Fitting a Nanobody to an RNA-Binding S4 Domain-Containing Protein

A surface that mixes oily side chains with charged ones poses a chemical problem: a binder must cover the nonpolar groups without stranding the polar ones away from water. The site considered here, on an RNA-binding S4 domain-containing protein, was of this kind, with phenylalanine, isoleucine and leucine lying among acidic residues and arginines. All structures and binding effects below were predicted by computation, and none was measured.

The target sequence was: MKNTKHLYQHFIEEDREFVDKSLEQMQRVEDSYAFEVTSFVNPHQVEILRNLGNHLQLQIFSSSDFYTSEFAKVIIAPLYYELQLSDFEMDLLEINYANKFYQLTHSQIMGTLLNQLGIERKVFGDILVASGRAQLMVDRKFTQFFIDHISKIAKTPVKLKQVDFSQQIATQIDSKLIDVLVSSMRLDKVVAVSFRLSRSVAVRLIVTKQVKVNYSIVDNPSHHLMLNDLISVRGYGRVRVLRENGFSKNGKYKLTVELLSSK

The starting binder, a nanobody of 115 residues, was: EVQLVESGGGLVQTGDSLRLSCAASGSTGNINSMAWFRQAPGKQRELVARVINTGTTIYADFAKVRFTISRDTAKQTVYLQMSSLRPEDTAVYYCAVYRWFLAYWGQGTQVTVSS

Predicted complex (target, then binder):
């Protein structure tokens, strides 16, 4: 294995376990000259993999470059590898149900998978919901398990069936741009203005670990935000910091943020 | 927020070539990929071709020989060069951009191929 100690200086402590696991996987790729594919990872973890792969001169392909998705499977490959989409080992399942009587929600599906069935988050990807339809991206290794063992979601009877990705439900995330003013790029201030909360409520949400920045819990209200950071606040939603637009007459930063919501 | 403007469609004869273009504007940082889709009357929208930000391309089987996707990153513009057009290529062609985990779509441009 090449000396990789210097690569850790580019990552925060919260990412260390993922970096360790990723470097082990990349070592296997180098040793075997064969590609590997990850379990489902979040967008922040995709960027970690791209950074590590660039330093180690490995090819990195994310399924999210080819299928609209938040969570992705990532191929790690030697330079001679030619991409085959089937190598992502990812399947799309349609969740069939009596849509005249029920409308499944994202939270019902997530809760059933994680809490009732105890399925690990890395085993499945995006949950796609539209009027009367629902789909789930899964690791191919578990496709038959999902089909055989999931017969209801919440109280709704279902039947899962593998479908081609050409049948993928279009993205159901709405976005809304809003302009806000903050005195500094602090997490507490951006959370407060973005969700129309008092500063004290925003601080409480942060210190009680109900806020994530780029999929990691951040409990420091003074955490400095950068452009393109994704902030998730339990119970309120998600916001992305898009741009700074100079200063107001009162000397505050003008920001454009993108509020994200499920349809 | 990304706005997409397609151009280059029209009425052509079998065997002709067309070049579609799609310019992305607005918040164009962090684009993962750009793609062309098409939708014929009464059919589902289908991928024609995709190019990711590193240059790798993927084509639908019907497009592999006759169509070429390319991207000008300086202009944030994607092109679809279509040659040897056939009547079954008649469709509305849509530009799509994946940015983060969101998809943005253009209004579409009509391509009609007469026999």
């Amino acid at each position: 294995m090449k000396n990789t100690k210097h690569l850790y200086q580019h990552f925060i402590e919260e990412d260390r376990e993922f970096v360790d696991k990723s470097l082990e996987q990349m070592q296997r790729v180098e040793d075997s000259y064969a590609f590997e594919v990850t379990s489902f990872v979040n967008p922040h973890q995709v960027e970690i993999l791209r950074n590590l792969g660039n330093h180690l001169q490995l090819q990195i392909f994310s399924s999210s470059d080819f299928y609209t998705s938040e969570f992705a499977k990532v191929i790690i490959a030697p330079l001679y590898y030619e991409l085959q989409l089937s190598d992502f080992e990812m399947d799309l399942l349609e969740i069939n149900y009596a849509n005249k009587f029920y409308q499944l929600t994202h939270s019902q599906i997530m809760g059933t998978l994680l809490n009732q069935l105890g399925i690990e988050r890395k085993v499945f990807g995006d949950i796609l919901v539209a009027s009367g339809r629902a789909q789930l991206m899964v690791d191919r290794k578990f496709t038959q398990f999902f089909i055989d063992h999931i017969s209801k979601i919440a109280k709704t009877p279902v039947k899962l069936k593998q479908v081609d990705f050409s049948q993928q439900i279009a993205t159901q995330i709405d976005s809304k741009l809003i302009d806000v003013l903050v005195s500094s790029m602090r997490l507490d201030k951006v959370v407060a203005v973005s969700f129309r909360l008092s500063r004290s409520v925003a601080v409480r949400l942060i210190v009680t670990k109900q806020v994530k920045v780029n999929y990691s819990i951040v409990d420091n209200p003074s955490h400095h935000l950068m452009l393109n950071d994704l902030i998730s606040v339990r119970g309120y939603g998600r916001v992305r910091v898009l741009r700074e637009n100079g200063f107001s007459k009162n000397g505050k930063y003008k920001l454009t943020v993108e509020l994200l919501s499920s349809k | 927020e990304v706005q997409l403007v397609e151009s280059g469609g029209g009425l052509v004869q079998t065997g002709d070539s067309l070049r579609l273009s799609c310019a992305a504007s607005g918040s164009t940082g962090n684009i993962n990929s750009m793609a062309w889709f098409r939708q014929a009357p009464g059919k589902q929208r289908e991928l024609v071709a995709r190019v990711i930000n590193t240059g790798t391309t993927i084509y639908a089987d019907f497009a592999k020989v006759r169509f070429t996707i390319s991207r000008d990153t300086a202009k944030q513009t994607v092109y679809l060069q279509m040659s040897s057009l056939r009547p079954e290529d008649t469709a509305v062609y849509y530009c799509a951009v994946y940015r983060w985990f969101l998809a943005y779509w253009g209004q579409g441009t009509q391509v009609t191929v007469s026999s």

Residues are numbered sequentially along each chain, not by an antibody scheme. The nanobody's CDR2 loop lay against the target's Phe61, Phe66 and Leu85, while CDR3 reached from the target's Thr68 to Ile173, Arg240 and Glu258. Each mutant was made from, and compared with, the best design so far, called the reference.

The first mutant carried Ala103→Gly in CDR3, where the alanine only grazed the target's Thr68. The predicted effect on binding was strongly unfavorable, and no reliable pose emerged. So marginal a contact did not explain the loss, although glycine may have loosened the loop.

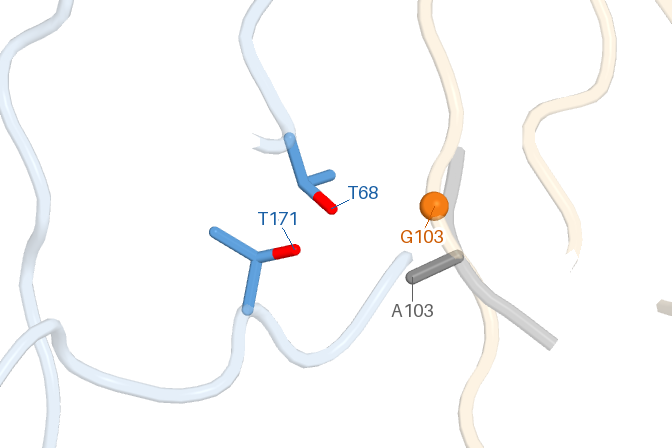
Ala103→Gly near the target's Thr68 and Thr171, with the old side chain in gray, the new residue in orange and target residues in blue. Each close-up shows one of several predicted models, with close polar atoms joined by dashes; only those that persist from model to model count as bonds in the text.

In CDR2, Thr56→Ile replaced a threonine that rested against the target's Phe61. This change was predicted to lower binding sharply. The complex could not be modelled with confidence, and the starting contacts offered no explanation, since isoleucine ordinarily suits an aromatic neighbor.

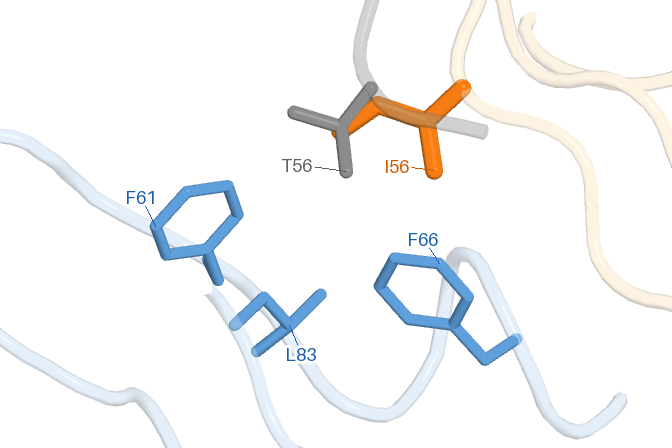
Thr56→Ile beside the target's Phe61, Phe66 and Leu83.

Arg50→Lys altered a CDR2 side chain that lay against the target's Phe66. In the prediction, the mutant fell far short of the reference and had no dependable pose. Lysine kept the positive charge, which suggested that arginine's reach or its flat guanidinium group mattered more than charge alone.

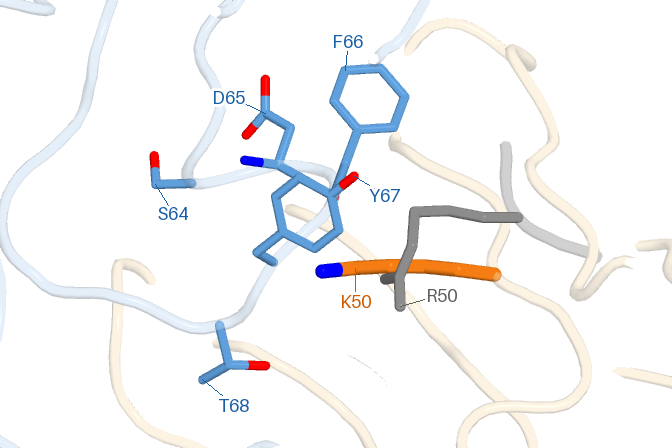
Arg50→Lys beside the target's Asp65, Phe66 and Tyr67.

Tyr98→Ser removed a CDR3 ring that packed against the target's Tyr67 and Thr68, from a residue that also hydrogen-bonded to Thr68. The mutant was computed to bind more strongly than the reference. Ser98 still made a hydrogen bond to Thr68, though the packing on Tyr67 was gone. A small polar residue apparently sufficed here and may have let the loop settle more easily. This mutant became the reference.

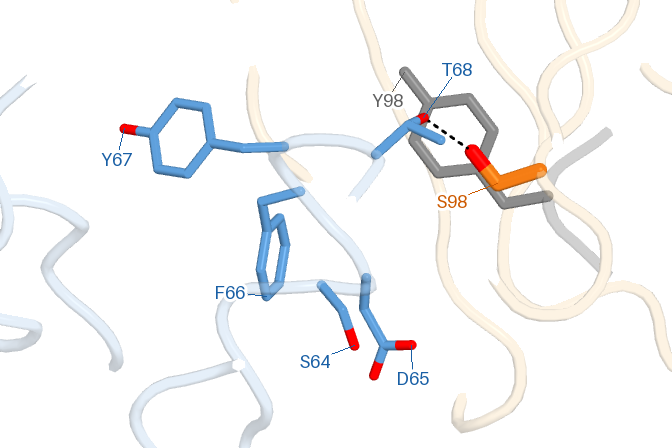
Tyr98→Ser beside the target's Tyr67 and Thr68.

Phe101→Tyr added a hydroxyl to a CDR3 ring nestled among the target's Ser69, Glu70, Ile173, Arg238 and Leu260. Binding was predicted to be much weaker than that of the reference, and the mutant could not be placed reliably. The hydroxyl may have been hard to accommodate where the ring had sat.

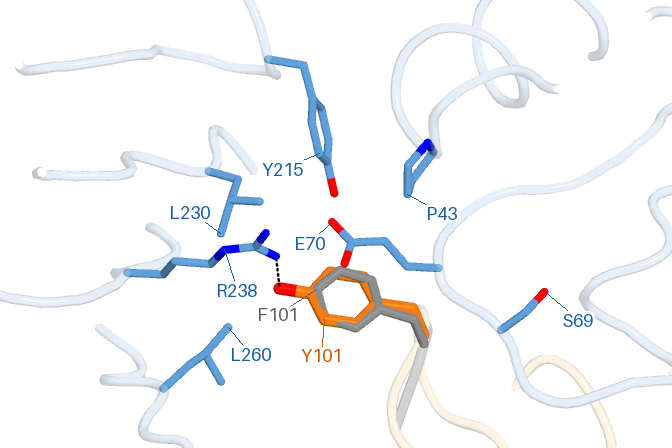
Phe101→Tyr among the target's Ser69, Glu70, Arg238 and Leu260.

Next door, Leu102→Phe enlarged a side chain that touched the target's Ile173. Weaker binding was expected for this mutant. Phe102 kept Ile173 and reached the target's Leu260, but the binder's Phe101 lost Ile173 and its Trp100 lost the target's Leu230. The larger ring seemed to gain its contact at its neighbors' expense.

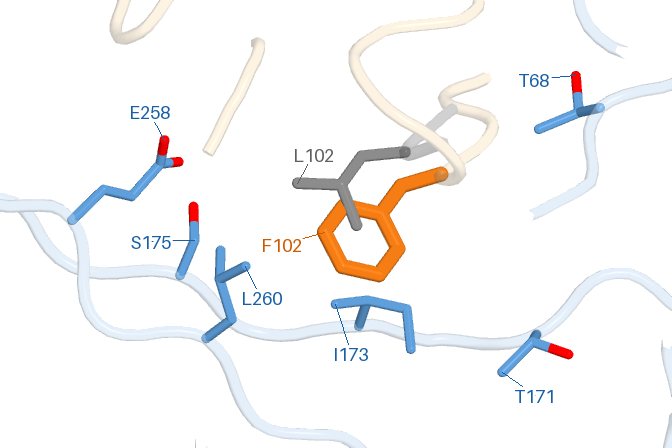
Leu102→Phe near the target's Ile173 and Leu260.

Arg50→Asp reversed the charge of the binder's arginine, which in this reference both packed on the target's Phe66 and hydrogen-bonded to its backbone. The computed effect was severely unfavorable, with no trustworthy pose. A short carboxylate could neither donate that hydrogen bond nor cover the ring as well, and the target's nearby Asp65 may have repelled it.

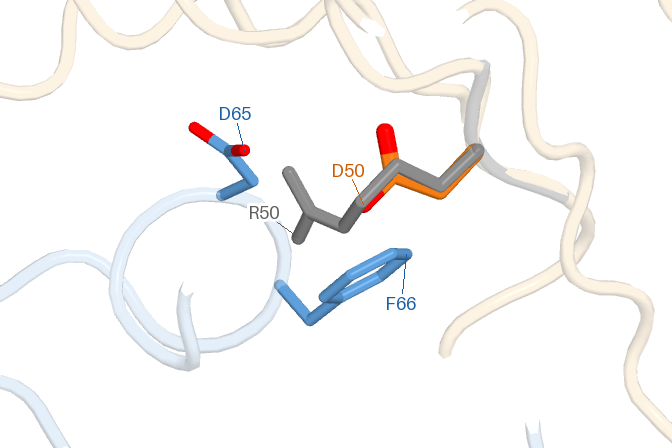
Arg50→Asp beside the target's Asp65 and Phe66, with the mutant laid onto the earlier design's pose.

Phe101→His put an imidazole in place of the phenyl ring that contacted the target's Ile173, Leu260 and their polar neighbors. The change was predicted to reduce binding greatly, and the binder's position was left uncertain. A flat ring was evidently not enough, perhaps because histidine was too polar for this spot.

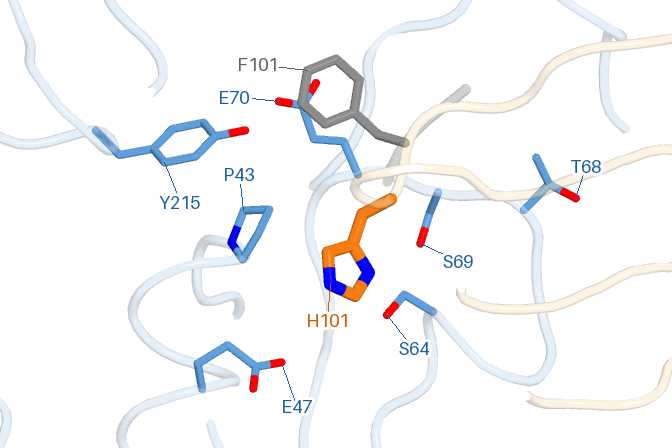
Phe101→His, drawn with the target's Thr68, Ser69, Glu70 and Tyr215.

Phe101→Lys exchanged the same ring, which also touched the target's Glu70 and Arg238, for a flexible cation. In the calculation this binder badly underperformed the reference and found no convincing pose. Any attraction to Glu70 was probably outweighed by the cost of placing a charge near Ile173, Leu260 and Arg238.

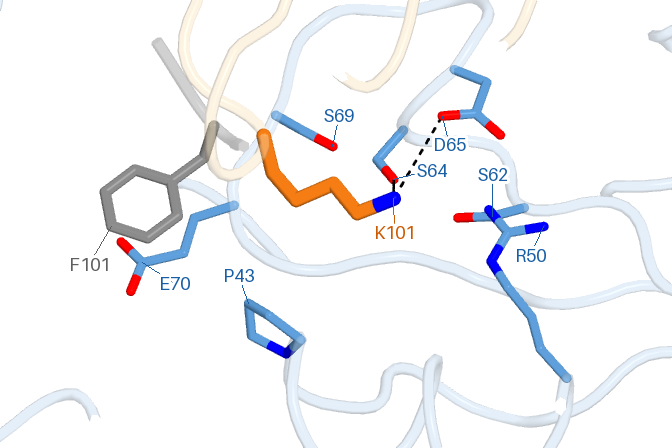
Phe101→Lys, drawn with the target's Asp65, Ser69 and Glu70.

Ala103→Thr enlarged the binder's alanine, which in the Ser98 reference packed against the target's Thr68. The mutant was predicted to bind far less strongly, and its complex was too uncertain to interpret. There may have been no room for a branched side chain so close to Thr68.

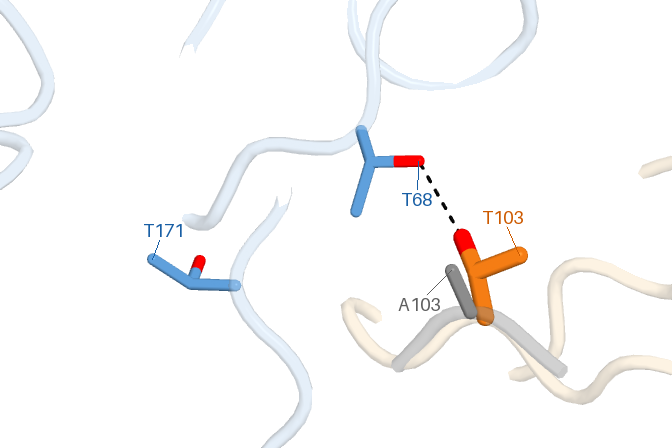
Ala103→Thr near the target's Thr68 and Thr171.

Ile52→Val trimmed one carbon from a CDR2 side chain lying on the target's Asp65 and Phe66. Modelled binding was much weaker than for the reference. Val52 still touched both residues, but the binder's Thr56 lost contact with the target's Phe61. Isoleucine may have helped to seat the whole loop, although the visible difference was small for so large a penalty.

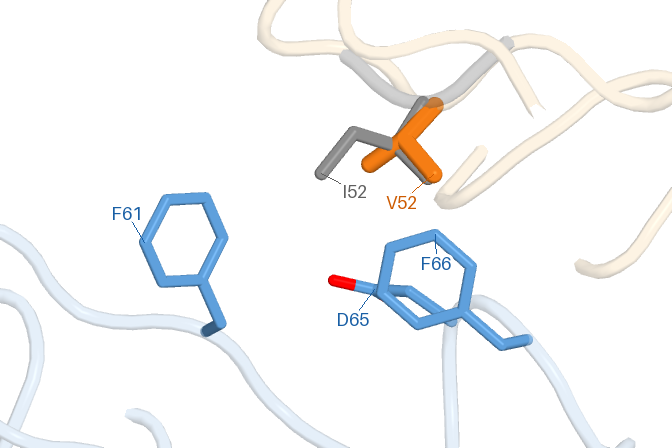
Ile52→Val beside the target's Phe61, Asp65 and Phe66.

Ala103→Gly was then made in the Ser98 reference, removing the methyl group that rested on the target's Thr68. Binding was expected to be stronger than that of the reference. The backbone of Gly103 formed a hydrogen bond to the target's Thr171, probably because the loop could now bend or approach more closely. The same change had been heavily penalized alongside Tyr98, so its predicted benefit depended on the residue at position 98. The reference now carried Tyr98→Ser + Ala103→Gly.

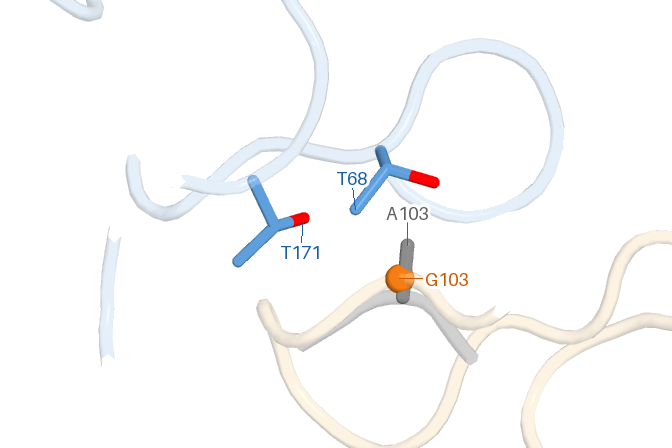
Ala103→Gly in the Ser98 binder, near the target's Thr68 and Thr171.

Phe101→Met replaced the ring, now in contact with the target's Glu70, Ile173, Arg238 and Leu260, with a flexible nonpolar chain. The predicted effect on binding was roughly neutral. Met101 kept these contacts except for Leu260, suggesting that the position needed nonpolar bulk more than aromaticity. With no clear gain, phenylalanine was retained.

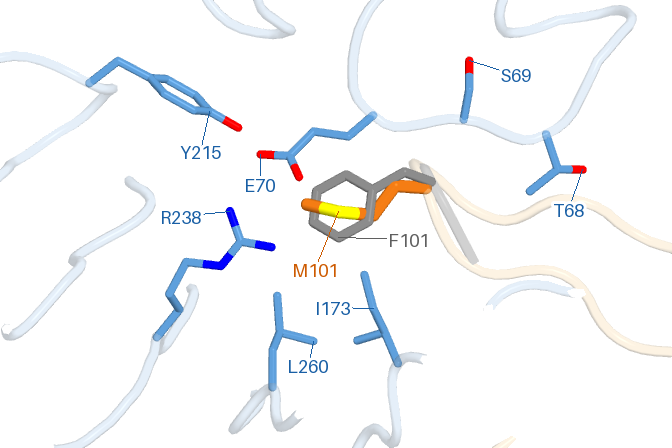
Phe101→Met among the target's Glu70, Ile173, Arg238 and Leu260.

Phe101→Tyr was also made in this reference, starting from the same phenylalanine contacts. It was predicted to lower binding markedly. This time a pose was obtained, in which Tyr101 touched the target's Ser69 and Glu70 and hydrogen-bonded to Arg238, but had left Ile173 and Leu260. The binder's Trp100 gained the target's Leu242, and its Arg99 no longer lay near the like-charged Arg240 of the target. These gains apparently did not repay the lost hydrophobic packing, consistent with the other polar replacements at this position.

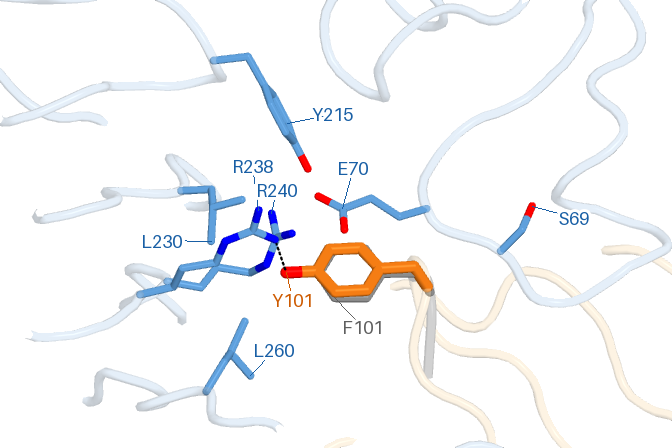
Phe101→Tyr in the Ser98 + Gly103 binder, among the target's Ser69, Glu70, Arg238 and Leu260.

Thr56→Ile was made in the same reference, where the threonine lay against the target's Phe66. The mutant was predicted to outbind the reference. Ile56 packed against both Phe61 and Phe66, and the framework residue Arg45 gained a hydrogen bond to the backbone of the target's Gln168. Isoleucine plausibly covered the aromatic patch better. Since it had been strongly disfavored in the starting binder, its benefit seemed to rely on one or both CDR3 changes. This mutant became the reference.

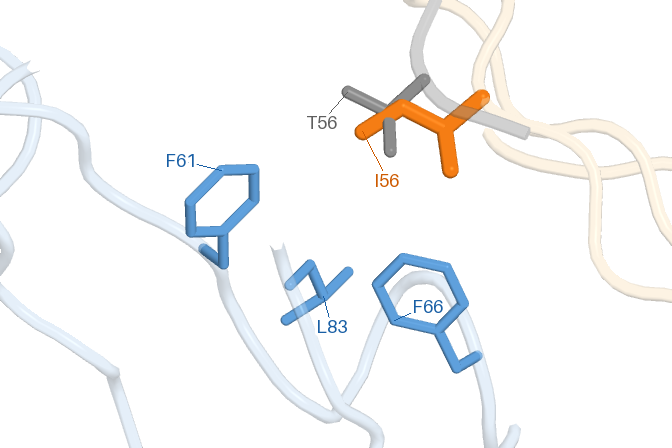
Thr56→Ile in the Ser98 + Gly103 binder, beside the target's Phe61, Phe66 and Leu83.

The best design overall therefore carried Thr56→Ile + Tyr98→Ser + Ala103→Gly. It was predicted to bind far better than the starting nanobody, with a confidently modelled interface.

Its sequence was: EVQLVESGGGLVQTGDSLRLSCAASGSTGNINSMAWFRQAPGKQRELVARVINTGITIYADFAKVRFTISRDTAKQTVYLQMSSLRPEDTAVYYCAVSRWFLGYWGQGTQVTVSS

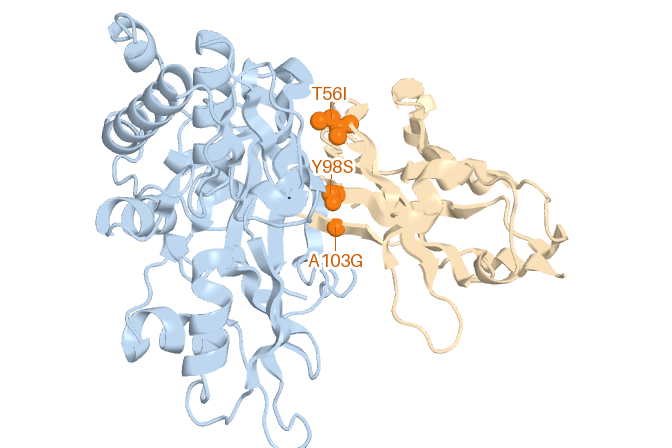
The whole final complex, with the target in pale blue, the binder in pale orange and the side chains that differ from the start as orange spheres.

The predictions favored a binder that covered two hydrophobic patches. At the target's Phe61, Phe66 and Leu85, they favored isoleucine at binder positions 52 and 56, alongside Ile58, with Arg50 packing on Phe66 and bonding to its backbone. At the target's Ile173 and Leu260, they favored a large nonpolar residue at position 101, phenylalanine or methionine, next to leucine at 102. Near the target's Thr68 and Thr171, small residues were preferred: serine at 98 and, with that in place, glycine at 103. The modelled interface also included Trp100 against the target's Leu230 and Arg240, a salt bridge from Arg99 to the target's Glu258, and framework contacts with the target's Ser166 to Gln168, though none of those binder residues was varied.

The predictions disfavored polar or charged side chains at 101, extra bulk at 102 or 103, a shorter side chain at 52, and lysine or aspartate at 50. They also favored judging each change in its context, since Gly103 and Ile56 were predicted to help only after the binder had been altered elsewhere.